# Mutations in a helical minibinder against a Sphingobacterium DUF4142 protein

The starting design is a 69-residue minibinder that lays its first helix along a helical face of a DUF4142 domain-containing protein from Sphingobacterium, with its second helix contributing at the edge. All complexes described here are computer models, and the binding outcomes drawn from them are predictions, not measurements.

Target sequence: MNTILRTKLIIYYFTVLLTTSGLFYGCHHDNSTYNDNQGFINKAHSSLQLKIAAGNLAVQKGQADNIQDYGEEVVKEHSGTYEEIKEMAIANSWIVTEELLTTHQKKFSDLQEQEISKFDLAFAKLMVSSHEEVINLFQIASVNENGVYDTDVQTFARTTLPVLQSQLIGAKEILDQVDEI

Starting design: MTKEEKKERNEELNAQINEVRQAWVQILYEYVFGTSSLGPEERKAKLAELDAQLTELKKQRAELQAMKV

In silico complex, binder last:
């Protein structure tokens, strides 16, 4: 009898707990301890959650129209990718934790704490750097040079990479537009 | 239409878009972070309704932005 235990960690009510944002400084997870497939899932999942959370802030706090437009697009696209990760993980009995990695929690907190007049620039910069980070993760998995990833991970990374690259182009465009004052 | 009228209408359209967009994004945010009270079918239906409203408003904004002043 094969029993697979699925552990769920819920990052509950970030918006409800904003007054106690120090409670999100969990040192529980970082991005270094998992096997290759599980490590990819944890990093990819956390990266998508960071972008979805940041995009939600941008539609609320963004000052320029293009920042709000991009925030909406980021949430739409990465929510779709999030669904694909969940489906792939279920099919392979891999664990999806709902906890942001510590580095991603810090990036989100830093964005939340930005003065409203500086939010658009901070958001655009975060979108560029976070897409560069996740593109690198997906490029490595898509090549699978050492054969350490399952075929499902390799295929998912390869087919998702164009969407991530398109979102990086958009992030660079809004960053350029914010600087054009 | 004048430059001022185009600007005012654009701001009005953007405000309408933002209201609908915030509702739409909030549904996805709550789903991803596990705070949604919606079942899968209700979420899908609400997202589709809001997406249709956004599409229409964005079409009107694109038409406005293409107008010469």
């Amino acid at each position: 009898m094969n029993t697979i235990l699925r552990t769920k960690l819920i990052i509950y009510y970030f918006t409800v707990l904003l007054t106690t944002s120090g409670l999100f400084y969990g040192c529980h997870h970082d991005n270094s301890t998992y096997n290759d497939n599980q490590g990819f899932i944890n990093k990819a999942h956390s990266s998508l959650q960071l972008k979805i959370a940041a995009g939600n802030l941008a539609v609320q706090k963004g000052q320029a129209d293009n920042i709000q437009d991009y925030g909406e697009e980021v949430v739409k696209e990465h929510s779709g990718t999030y669904e694909e990760i969940k489906e792939m993980a279920i099919a392979n009995s891999w664990i999806v934790t709902e906890e942001l990695l510590t580095t991603h929690q810090k990036k989100f907190s830093d964005l939340q704490e930005q003065e409203i007049s500086k939010f658009d620039l901070a958001f655009a910069k975060l979108m560029v750097s976070s897409h560069e980070e996740v593109i690198n993760l997906f490029q490595i998995a898509s090549v699978n040079e050492n054969g350490v990833y399952d075929t499902d991970v390799q295929t998912f990374a390869r087919t998702t990479l164009p969407v991530l690259q398109s979102q990086l182009i958009g992030a660079k465009e809004i960053l350029d537009q914010v600087d054009e004052i | 239409m004048t430059k001022e009228e185009k600007k005012e209408r654009n701001e009005e359209l953007n405000a309408q878009i933002n209201e609908v967009r915030q509702a739409w994004v909030q549904i996805l945010y709550e789903y991803v972070f596990g705070t949604s009270s919606l079942g899968p079918e209700e979420r899908k239906a609400k997202l589709a309704e809001l997406d249709a409203q956004l599409t229409e408003l964005k079409k009107q904004r694109a038409e406005l932005q293409a107008m010469k002043v």

At one end of the site, binder Arg21, Lys58 and Arg61 form salt bridges with target Asp69 or Glu72, while binder Asn14 and Asn18 hydrogen-bond nearby. Further along the first helix, binder Trp24, Val25, Leu28, Tyr29, Tyr31, Val32 and Phe33 present a largely nonpolar face to the target. Each variant is made from the best design so far and replaces it only if predicted to bind better.

## R21N

Once R21N is introduced, the binder is predicted to bind far more weakly. Binder Arg21 lies against target Val59 and Gln68 and forms salt bridges with Asp69 and Glu72. The variant cannot be placed reliably, plausibly because the short, neutral asparagine supplies neither the reach nor the charge.

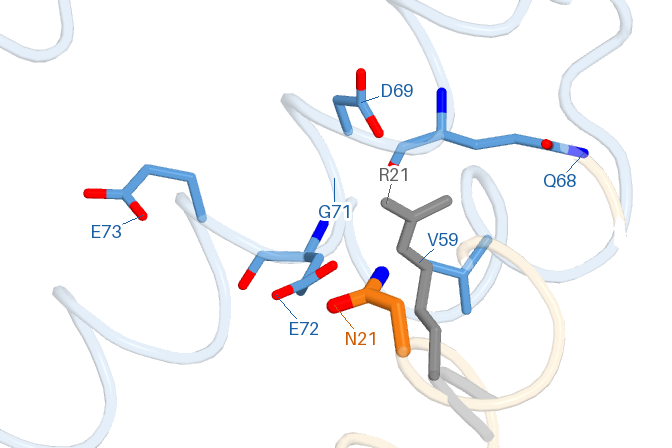
R21N overlaid on the earlier pose near target Val59, Gln68, Asp69 and Glu72, with the old side chain gray, the new one orange and target residues blue. Dashes in these pictures mark polar contacts in a single prediction; some don't hold up in repeat predictions, and the text doesn't count them.

## Q22N and Y29N

For predicted binding, Q22N with Y29N is strongly detrimental. Binder Gln22 hydrogen-bonds to the backbone of target Val59 and touches Gln60, whereas the shorter Asn22 only grazes them. Replacing binder Tyr29 keeps contact with target Asn56 but gives up Ala53. Either loss could be responsible.

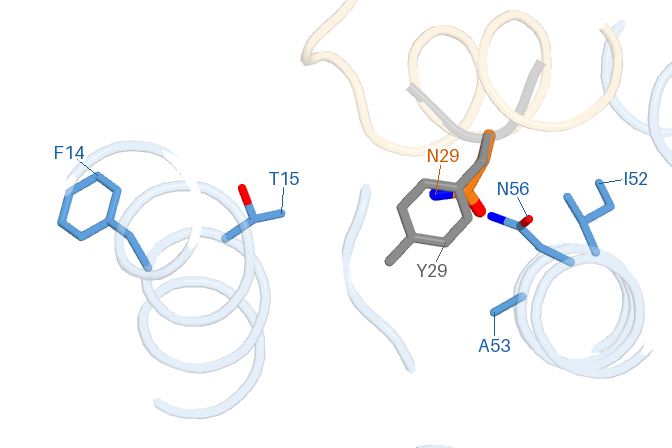
Y29N with target Ile52, Ala53 and Asn56.

## N18L and Q22V

The N18L/Q22V variant is predicted to bind less avidly than the best design so far. Binder Leu18 loses the hydrogen bond to target Gln68 and only brushes Val59. Binder Val22 still meets target Gln60 but cannot bond to the Val59 backbone. The nonpolar replacements apparently offer too little in exchange for these polar contacts.

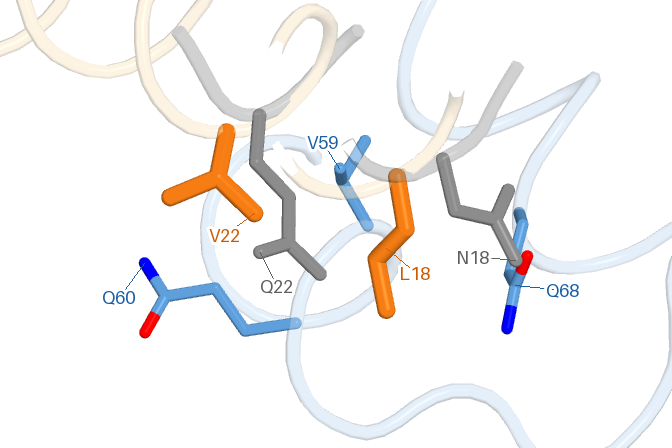
N18L and Q22V with target Val59, Gln60 and Gln68.

## Y29M and F33K

Y29M with F33K, compared with the best design so far, is predicted to reduce affinity sharply. Binder Tyr29 and Phe33 together cover target Ala53, with Asn56 and Gln49 on either side. The variant has no dependable placement. Flexible chains, one of them charged, may cover this small methyl group poorly compared with aromatic rings.

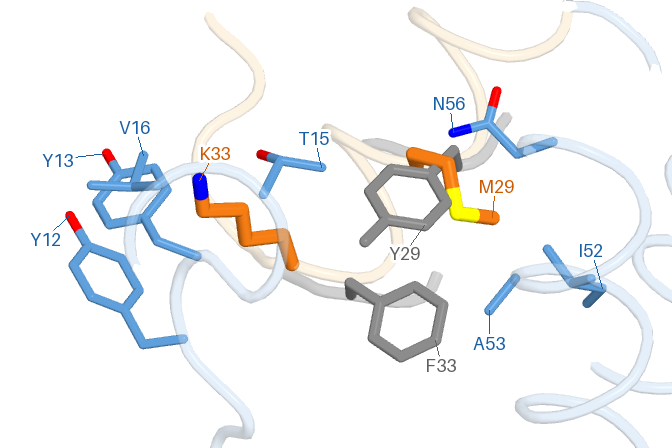
Y29M and F33K overlaid on the earlier pose near target Ile52, Ala53 and Asn56.

## V32N

With V32N in place, the binder becomes much weaker in the prediction. Binder Val32 nestles against target Ile52 and Tyr82, and its backbone hydrogen-bonds to Tyr82. The variant's position is uncertain, but an amide probably pays to shed water between these hydrophobic neighbors.

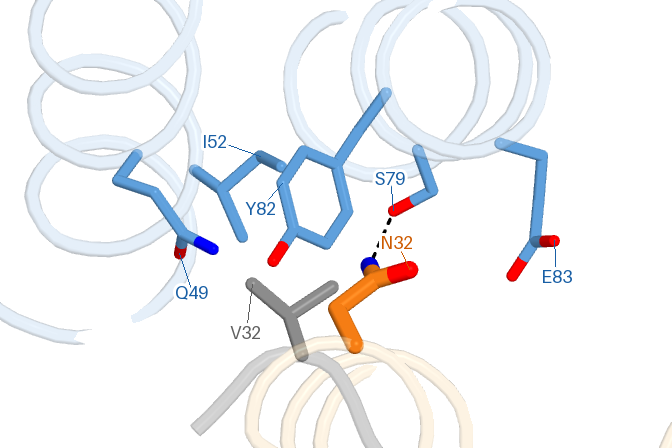
V32N with target Gln49, Ile52, Ser79 and Tyr82.

## K58G

As far as modeled binding goes, K58G is very damaging. Binder Lys58 reaches from the second helix to form a salt bridge with target Glu72. Glycine removes that charge and may also loosen the helix, and the model no longer settles on a bound arrangement.

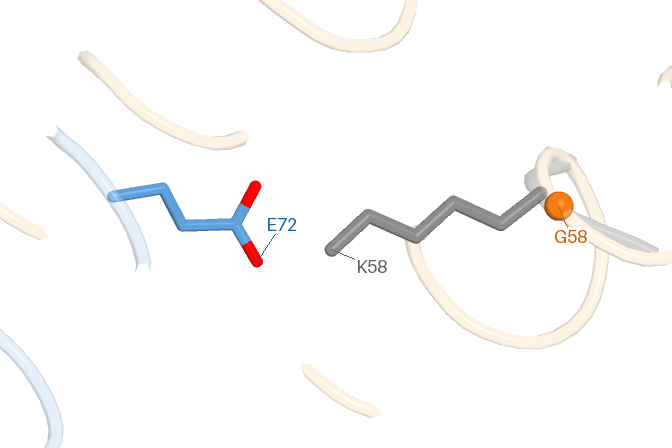
K58G overlaid on the earlier pose near target Glu72.

## Q26M and Y31S

The Q26M/Y31S variant is expected to bind about as well as the best design so far. Binder Met26, like the glutamine, only skims the target. Binder Ser31 gives up the tyrosine's hydrogen bonds to target Glu83 and Lys86, while binder Val32 gains contact with target Ser79. Those hydrogen bonds appear dispensable in this combination, which is not kept.

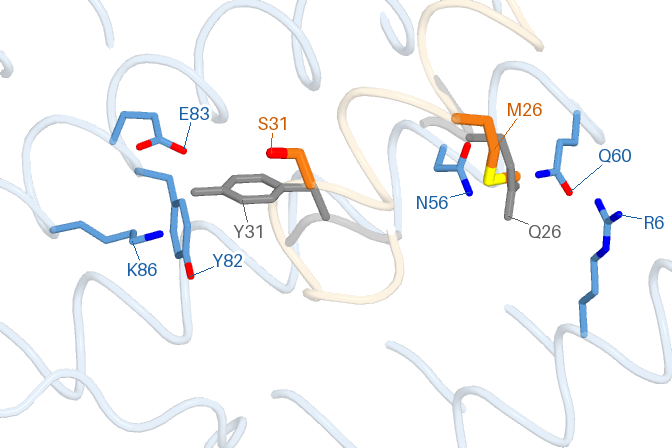
Q26M and Y31S with target Asn56, Gln60, Glu83 and Lys86.

## W24L

W24L is predicted to enhance affinity over the best design so far. Binder Trp24 rests against target Glu72 and Lys76, whereas Leu24 touches only Lys76. However, binder Leu28 now also meets Lys76, binder Asp51 forms a salt bridge with it, and binder Val32 reaches target Ser79. Removing the bulky ring seems to let its neighbors fit more closely. W24L is carried forward.

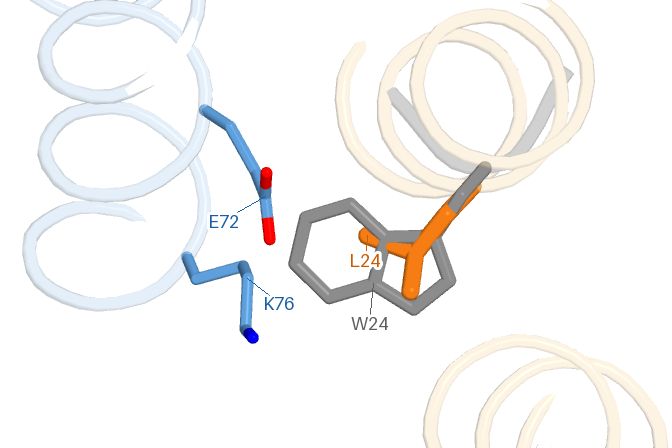
W24L with target Glu72 and Lys76.

## K58Q

Once K58Q is introduced, computed binding becomes far weaker. Binder Gln58 makes no lasting contact in place of the salt bridge to target Glu72, and binder Asn18 loses its hydrogen bond to target Gln68. Glutamine suits a helix, so lost charge is the simpler explanation for both this result and K58G.

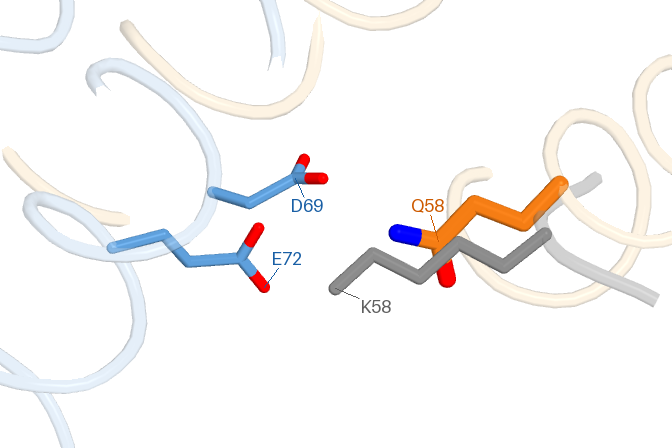
K58Q with target Asp69 and Glu72.

## Y29F and R61G

For predicted binding, Y29F with R61G is highly unfavorable. The first mutation removes only a hydroxyl from the binder ring beside target Ala53 and Asn56. The second removes the binder's Arg61 salt bridge to target Asp69. The variant cannot be positioned with confidence, and although losing arginine is the larger chemical change, its effect is not isolated.

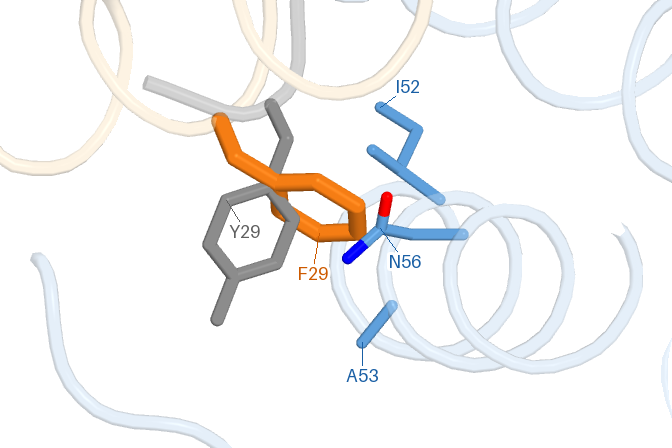
Y29F overlaid on the earlier pose near target Ile52, Ala53 and Asn56.

## V25S

The V25S variant is expected to bind about as avidly as the best design so far. Binder Val25 sits among target Asn56, Val59, Glu72 and Val75, whereas Ser25 hydrogen-bonds to Asn56 and the binder shifts. Binder Arg21, Gln26 and Val32 gain polar contacts with target Asp65, Asn56 and Gln49, respectively, while binder Asn14 and Asn18 lose their hydrogen bonds. The gains and losses apparently balance, and valine is retained.

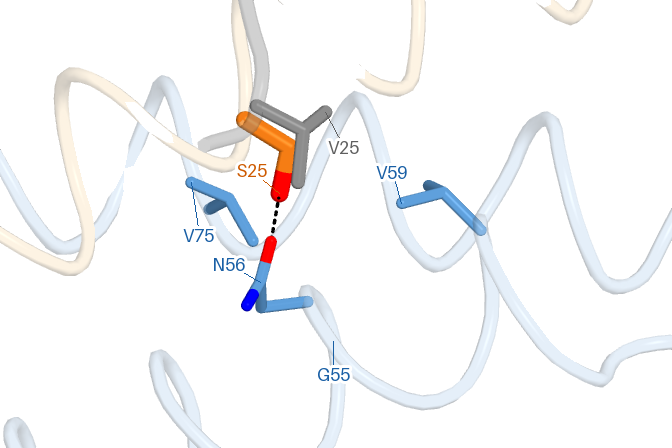
V25S with target Asn56, Val59 and Val75, the old binder overlaid on the new pose.

## Q22N and K58T

Q22N with K58T, relative to the best design so far, is predicted to lower affinity greatly. The mutations shorten the binder side chain that bonds to the target's Val59 backbone and remove the charge facing target Glu72. No reliable complex emerges. Earlier changes at binder position 58 suggest that K58T could suffice, leaving the cost of Q22N unresolved.

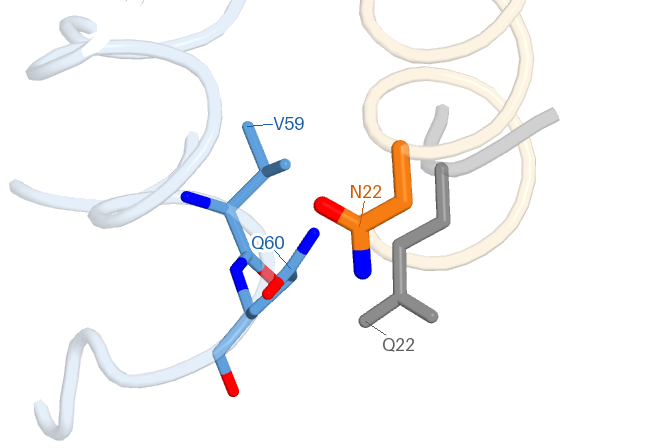
Q22N overlaid on the earlier pose near target Val59 and Gln60.

## L54M

Once L54M is introduced, the modeled binding is neither tighter nor weaker. Binder Met54 leans on target Glu72 much as leucine does. Binder Arg21 gains bonds to target Asp65 and Gln68 while binder Asn14 and Asn18 lose theirs, apparently an even exchange. The mutation is not kept.

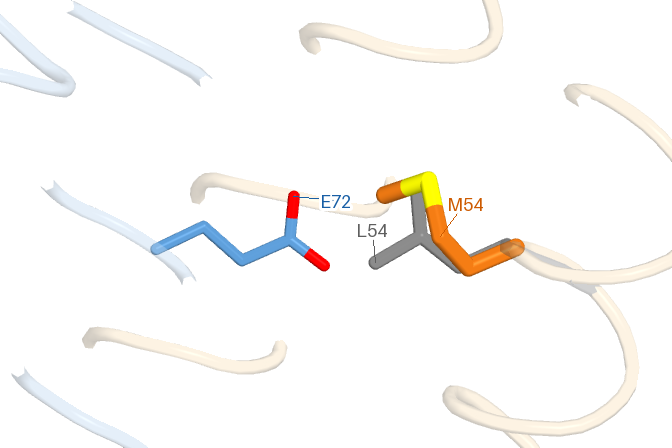
L54M with target Glu72.

## Q26L and L54Y

As far as predicted binding goes, Q26L with L54Y is neutral. Binder Leu26 stays clear of the target, while binder Tyr54 touches target Glu72 and adds a hydrogen bond to Asp69. Binder Arg21 again takes over target Asp65 and Gln68 from the asparagines, but loses its Glu72 salt bridge, and binder Asp51 comes close to that like-charged glutamate. These costs may cancel the new bond, and neither mutation is kept.

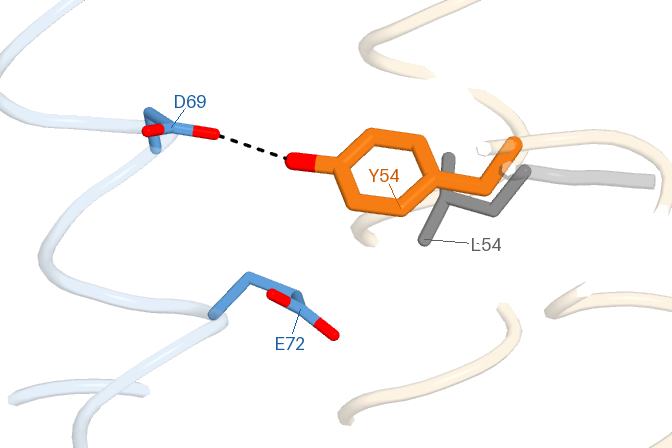
L54Y with target Asp69 and Glu72.

## N14S and N18Q

The N14S/N18Q variant is predicted to bind more avidly than the best design so far. Binder Ser14 gives up the hydrogen bond to target Asp65. The longer binder Gln18 lies along target Gln68 and hydrogen-bonds to the Val59 backbone. Binder Arg21 and Arg61 gain salt bridges to target Asp65, and binder Lys58 gains one to Asp69. This richer charge pairing may explain the improvement, though neither mutation can be credited alone. Both are carried forward.

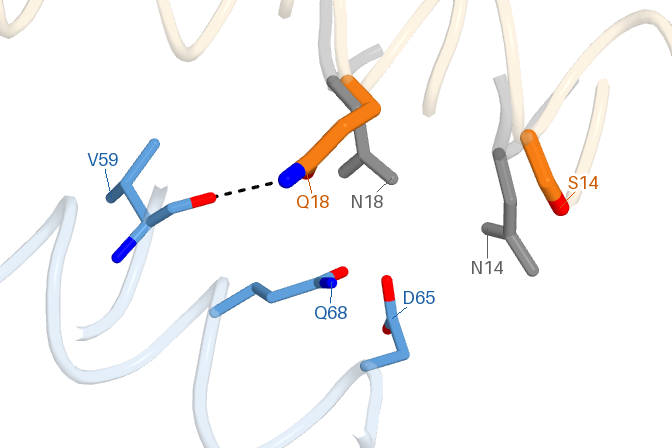
N14S and N18Q with target Val59, Asp65 and Gln68.

## R21Y

R21Y, compared with the best design so far, is predicted to reduce affinity severely. Binder Arg21 now pairs with target Asp65, Asp69 and Glu72 and hydrogen-bonds to Gln68. The tyrosine variant has no trustworthy placement. Since both a small and a large neutral residue fare badly here, positive charge seems to matter more than bulk.

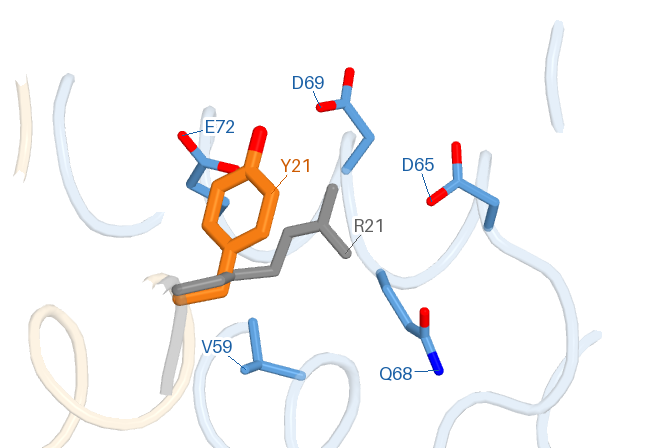
R21Y overlaid on the earlier pose near target Val59, Asp65, Gln68, Asp69 and Glu72.

## V32L

With V32L introduced, the binder is expected to bind more weakly. Binder Leu32 still touches target Ile52, Ser79 and Tyr82, but the backbone hydrogen bond to Tyr82 disappears. Binder Leu28 loses target Ser79, and binder Phe33 moves from target Ala53 to Ile52. Together with V32N, this suggests a site that prefers a side chain both nonpolar and compact.

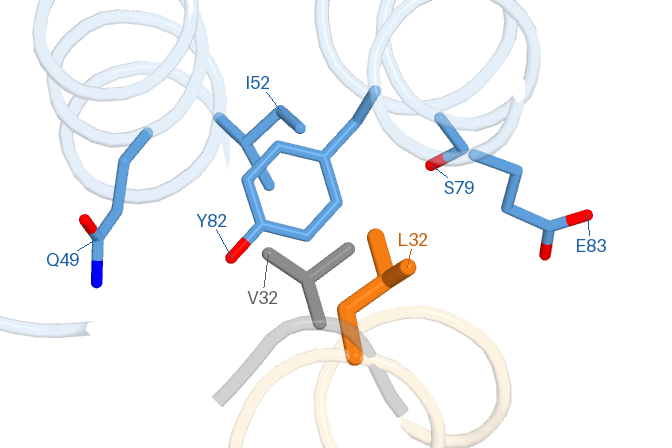
V32L with target Ile52, Ser79 and Tyr82.

## V25G and K58R

For computed binding, V25G with K58R is strongly detrimental. Binder Gly25 hardly reaches the target, and binder Arg58 keeps the salt bridge to target Glu72 but not Asp69. Binder Arg21 also loses its bridge to target Asp65, although binder Gln26 gains hydrogen bonds to target Asn56. Serine is tolerated at position 25, so lost bulk alone is an incomplete explanation. Glycine's flexibility or the altered charge pairing may contribute.

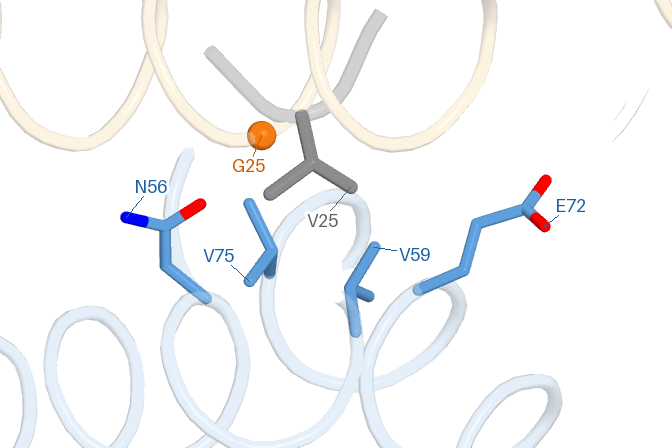
V25G with target Asn56, Val59, Glu72 and Val75.

## The final design

The best design overall carries N14S, N18Q and W24L. It is predicted to bind far better than the starting design, and its interface is modeled with confidence.

Final sequence: MTKEEKKERNEELSAQIQEVRQALVQILYEYVFGTSSLGPEERKAKLAELDAQLTELKKQRAELQAMKV

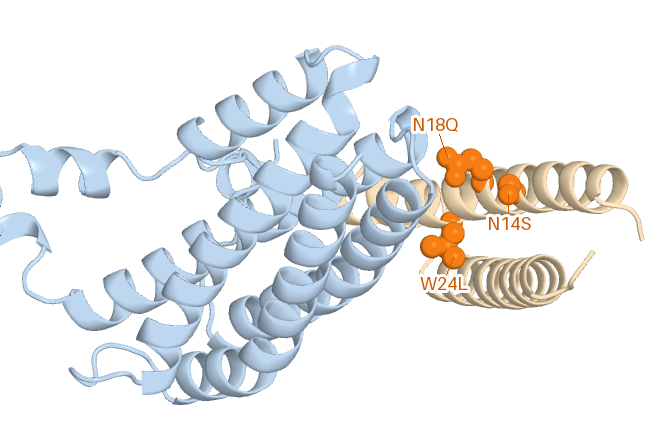
The final complex, with the target pale blue, the binder pale orange and side chains that differ from the start shown as orange spheres.

## What this target wants from a binder

The predictions favor positive charge facing target Asp65, Asp69 and Glu72. Binder Arg21 and Lys58 have the clearest support, since neutral replacements at either position are very costly. Arg61 joins the same network, although it is changed only in a pair. Alongside, glutamines at binder positions 18 and 22 reach the target's Val59 backbone, and every variant with a shorter residue at 22 fares worse, always with a second mutation present.

Along the nonpolar face, the models prefer leucine to tryptophan at binder position 24, where it joins Leu28 and Asp51 around target Lys76. They favor a compact valine at binder position 32 against target Ile52 and Tyr82, and, less certainly, aromatic rings at 29 and 33 over target Ala53. Binder positions 14, 26, 31 and 54 appear more permissive, and 25 accepts serine with a shift in pose. The changes to avoid, according to these predictions, are neutralizing the basic cluster, making position 32 polar or larger, and probably placing glycine in the contacting helices.